# A nanobody against a fungal MAPEG protein

An arginine on one of the target's helices meets two of the binder's loops at once, pairing with an aspartate from CDR3 while an aspartate from CDR1 rests against it. The target belongs to the membrane-associated proteins in eicosanoid and glutathione metabolism (MAPEG) and comes from the Ustilaginales. The binder is a 115-residue nanobody.

Target sequence: MSSITERAASFISRVNPLKDPGFAQNAERALHYNYGPVSILAAFAGSHLLLQHRLPMLFYGLDNNVYPRDDLRVNGEKHVASGKITPAQLRRLKRWEAAHYNAVGNLPIFIGAILSLQLAGASNRLINRVAGVYLSARAAFGVLYIAVEDPTLAWARTIAWWTGNITCIYGLVQAAKQLNHGVAAGTTAL

Starting nanobody: EVQLVESGGGLVQTGDSLRLSCAASGSLDDYNASAWFRQAPGKQRELVARVTGNGRITYADFAKVRFTISRDTAKQTVYLQMSSLRPEDTAVYYCAVNDELGAYWGQGTQVTVSS

Numbering runs sequentially along each chain, with no antibody scheme. All structures and effects on binding are computed, not measured. Each candidate is built from, and compared with, the best design so far, called the template.

## CDR3 and the target's arginines

If you make E100Y in this binder, predicted binding goes down sharply. The binder's E100 forms a salt bridge with target R129 and lies against Y170, whereas the tyrosine variant has no reliable pose. A bulky, neutral ring cannot replace the charge pair, which probably explains the loss.

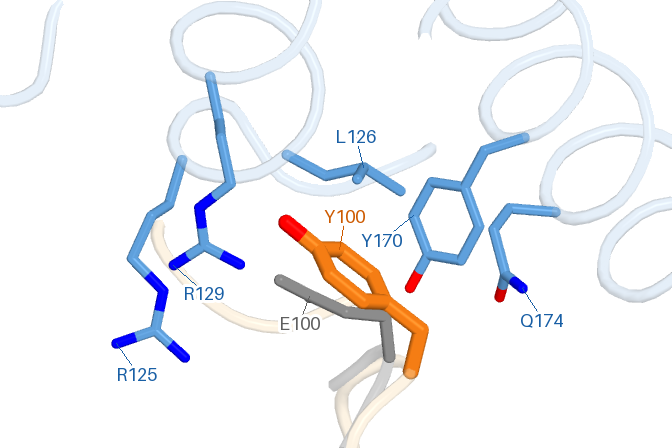
E100Y laid onto the earlier design's pose near target R125, R129 and Y170, with the old side chain gray, the new one orange and target residues blue. Here and below, any dashes link polar atoms that lie close in one sampled model; some don't hold up in repeat predictions, and the text doesn't count them.

With D99S, the binder is likely looser than the template. Its D99 is the salt-bridge partner of target R125, the arginine between the two loops. Serine is shorter and uncharged, and the complex can no longer be placed with confidence, suggesting that this charge pair helps anchor it.

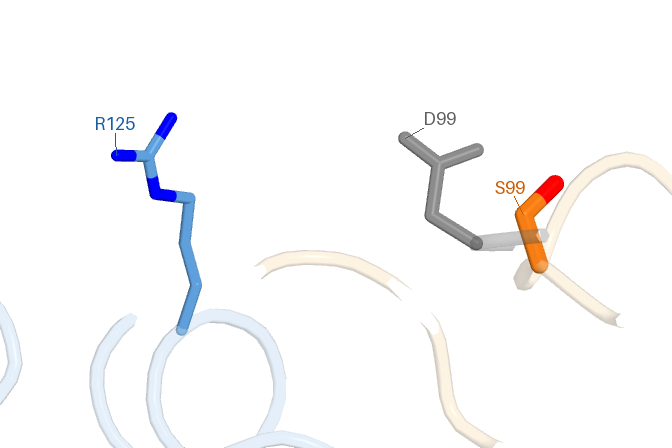
D99S beside target R125.

## CDR1 and neighboring CDR3

The takeaway for S27H is that predicted binding improves. In CDR1, serine only rests against target H32. Histidine keeps that contact and adds a hydrogen bond to it, plausibly because the ring reaches farther and can donate or accept one. S27H joins the template.

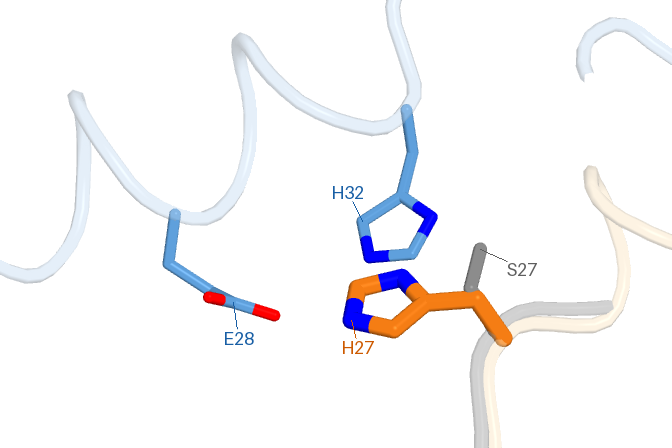
S27H with target E28 and H32.

For D29S, predicted affinity is down. Both aspartate and serine at this CDR1 position touch target N124 and bond to it backbone to backbone. The contacts do not explain the drop.

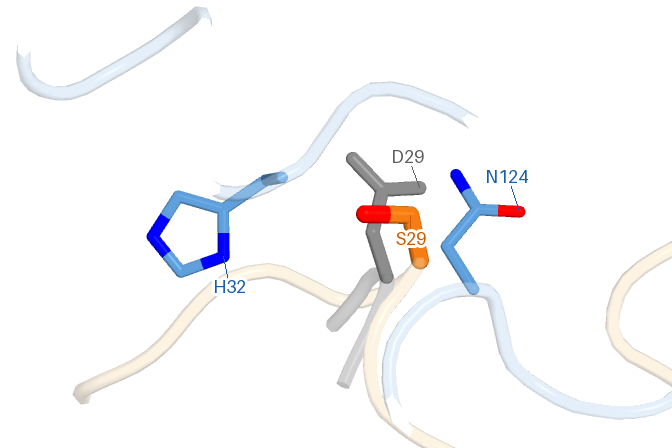
D29S with target H32 and N124.

With D99E in place, the binder is predicted to underperform the template by a wide margin. Glutamate retains the charge that pairs with target R125, yet no dependable pose emerges. Taken with the serine result, this suggests that the position needs both the charge and aspartate's shorter reach.

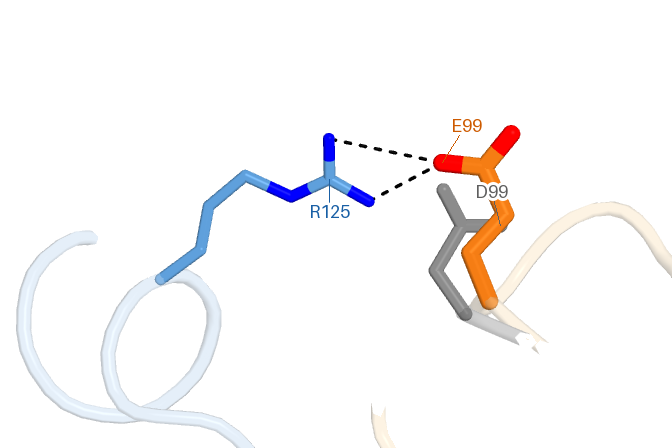
D99E beside target R125.

If Y31P is made, the binder is expected to bind much worse. Its Y31, in CDR1, only grazes target S123 and R125, but the proline variant has no convincing pose. Proline removes the aromatic ring and restricts the backbone, and either could reshape the loop.

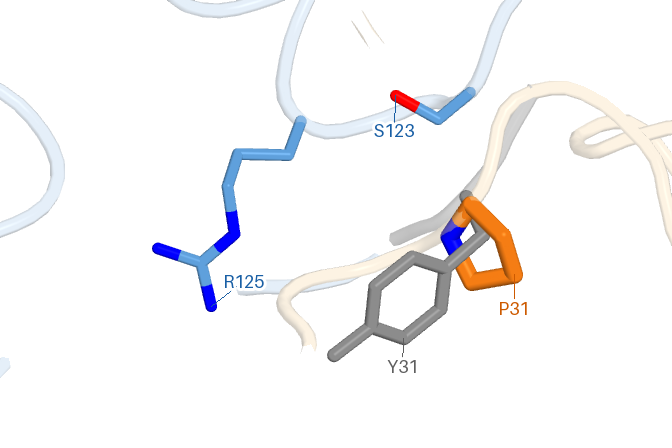
Y31P with target S123 and R125.

Make Y31K, and predicted binding falls steeply. The light contact with target S123 and R125 again gives way to an uncertain pose. Lysine could be repelled by R125, but the missing ring is a simpler explanation that also covers proline.

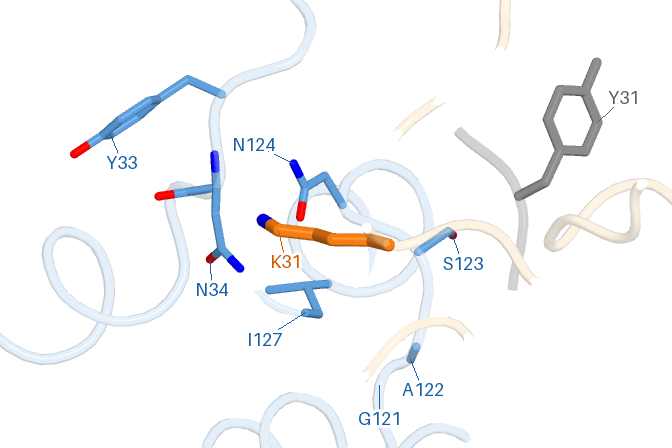
Y31K laid onto the earlier design's pose, near target G121, A122, S123 and N124.

## CDR2, CDR1 and the target's tail

N54M leaves the binder likely looser than the template. In CDR2, N54 hydrogen-bonds to the backbone of target Q118 and L119 and sits against G121. Methionine keeps only the G121 contact, and the binder's R50 also leaves target H181. The exposed backbone at this helix end seems to need a polar partner.

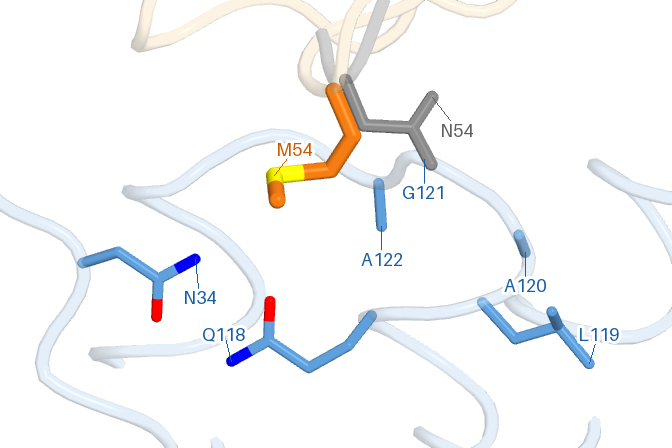
N54M with target Q118, L119 and G121.

For Y31T, the upshot is that predicted binding deteriorates greatly. Threonine offers a hydroxyl, as tyrosine does, but on a short, branched side chain, and the variant cannot be positioned reliably. A hydroxyl alone appears insufficient beside target S123 and R125.

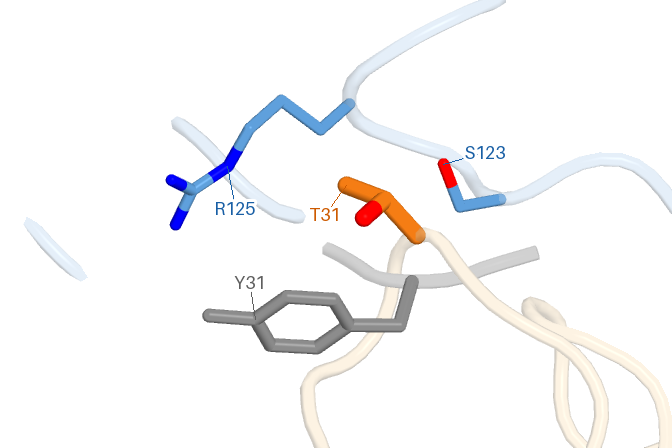
Y31T with target S123 and R125.

Predicted affinity for N98S is about flat. Asparagine and serine at this CDR3 position both lie against L190, the target's last residue, so the amide seems dispensable. The binder's R50 loses target H181 here too, suggesting that this contact matters little. The template keeps N98.

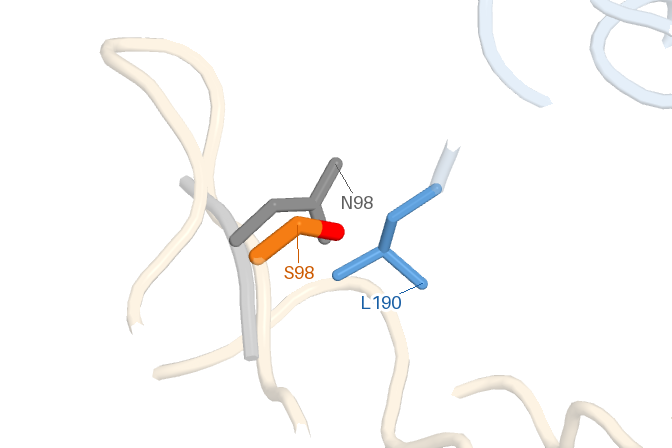
N98S beside target L190.

With R56I in place, the binder falls far short of the template in predicted binding. Its R56, in CDR2, brushes target L119, A120, Q178 and L179, while isoleucine brushes L119, A120 and G121. Elsewhere, the binder's H27 loses its hydrogen bond to target H32, and N54 loses its bond to the L119 backbone. The long, charged side chain may help seat the whole binder.

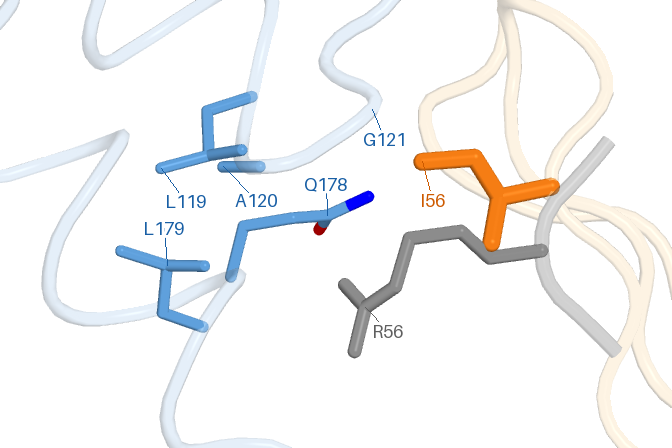
R56I with target L119, A120, G121, Q178 and L179.

If Y31F is made, the binder is expected to bind worse. Phenylalanine still skims target S123 but no longer reaches R125, and the binder's R50 parts from target H181. The drop is smaller than with proline, lysine or threonine, and a pose survives. The ring may therefore support CDR1, with tyrosine's hydroxyl contributing something more.

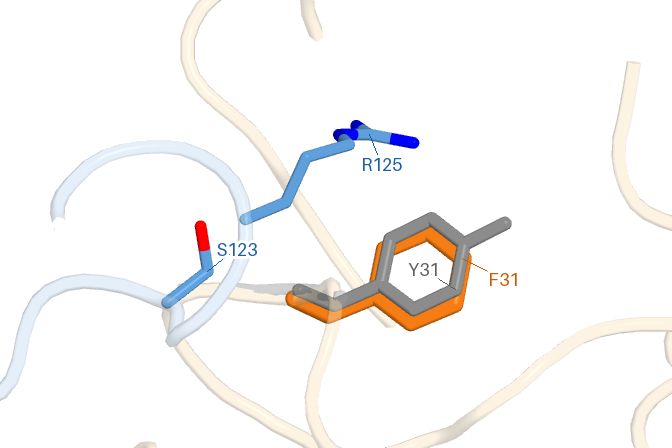
Y31F with target S123 and R125.

## The target's G121–S123 loop

If you make G53N, predicted binding goes up. Glycine at this CDR2 position has just a backbone-to-backbone hydrogen bond with target G121. Asparagine keeps it, settles against A122 and S123, and hydrogen-bonds to N124 and the A122 backbone. The binder's D30 also gains packing with target H32, and its R56 bonds to the A120 backbone. A compact amide seems well suited to the loop's exposed polar groups. G53N is carried forward alongside S27H.

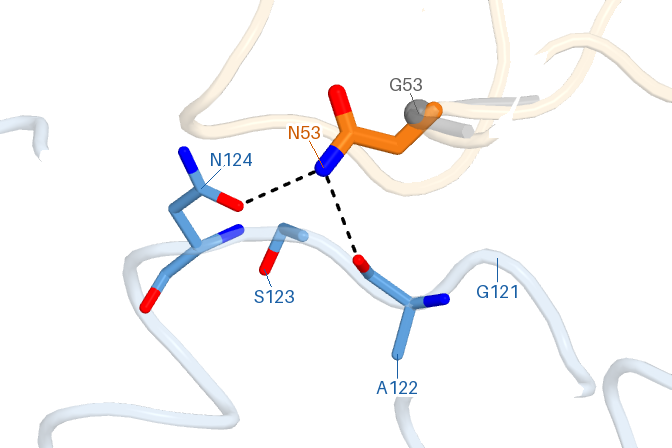
G53N with target G121, A122, S123 and N124.

With N54R, the binder is likely far looser than the template. Asparagine's bonds to the backbone of target Q118 and L119 give way to a complex with no trustworthy pose. Arginine can donate hydrogen bonds but, like methionine, is longer, so a short polar side chain probably fits best.

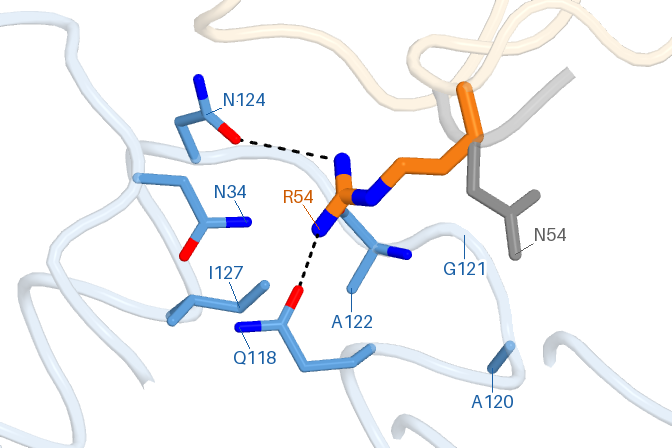
N54R near target Q118, A120, G121 and A122.

The takeaway for T52G is that predicted binding weakens. In CDR2, T52 lightly touches target A120, G121 and Q178, whereas glycine makes no lasting contact. The binder's N53 loses its bond to G121 and its packing with A122, and its N32 loses a backbone bond to Q178. Threonine may steady a loop that glycine leaves too flexible.

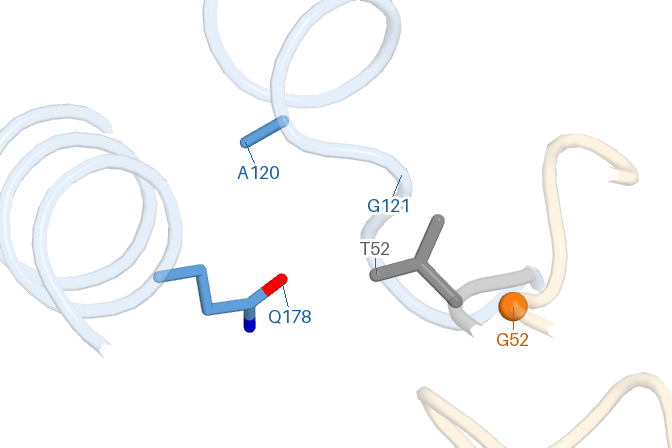
T52G with target A120, G121 and Q178.

For N32L, predicted affinity is far down. The binder's N32, in CDR1, hydrogen-bonds to the backbone of target S123, and both lies against Q178 and bonds to it through its own backbone. Leucine is similar in size but has no side-chain hydrogen-bonding groups, which may be why no credible pose is found.

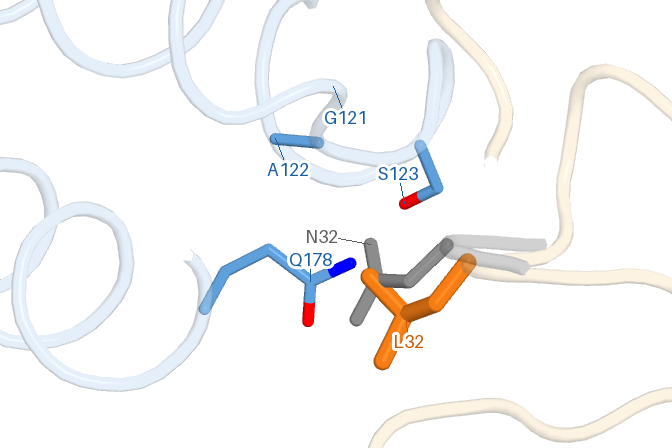
N32L with target G121, A122, S123 and Q178.

## The whole interface

The best design overall is S27H+G53N. It is predicted to bind far better than the starting nanobody, with a moderately confident interface. In this complex the binder's H27 hydrogen-bonds to target E28 as well as H32, and its R50 bonds to target Q178.

Final nanobody: EVQLVESGGGLVQTGDSLRLSCAASGHLDDYNASAWFRQAPGKQRELVARVTNNGRITYADFAKVRFTISRDTAKQTVYLQMSSLRPEDTAVYYCAVNDELGAYWGQGTQVTVSS

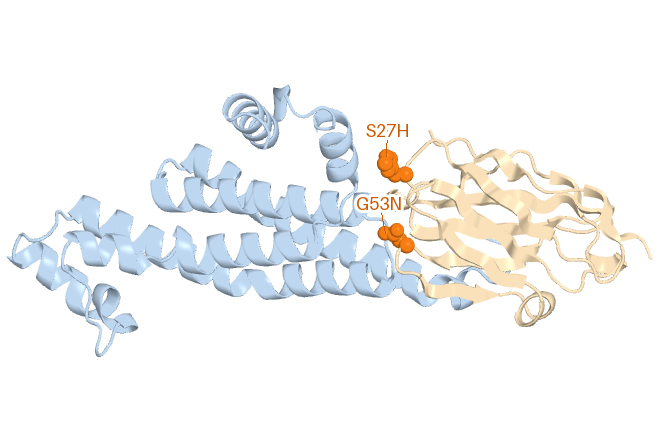
The final complex, with the target pale blue, the binder pale orange and the side chains that differ from the start as orange spheres.

The predictions favor a binder that meets target R125 with aspartate at 99 and R129 with glutamate at 100. They favor asparagines at binder positions 32, 53 and 54 to satisfy the target's backbone from Q118 to S123, and histidine at 27 to engage target E28 and H32. The binder's D29, Y31, T52 and R56 are best kept, although their side-chain contacts look modest, while position 98 accepts asparagine or serine. Framework residues F37 and L47 hold the target's T187–L190 tail, but no candidate tests them.

The predictions weigh against neutralizing either CDR3 acid, lengthening D99, and replacing the binder's N32 or N54 with a hydrophobic side chain or N54 with a long, charged one. They also disfavor removing the ring at 31 or the side chain at 52.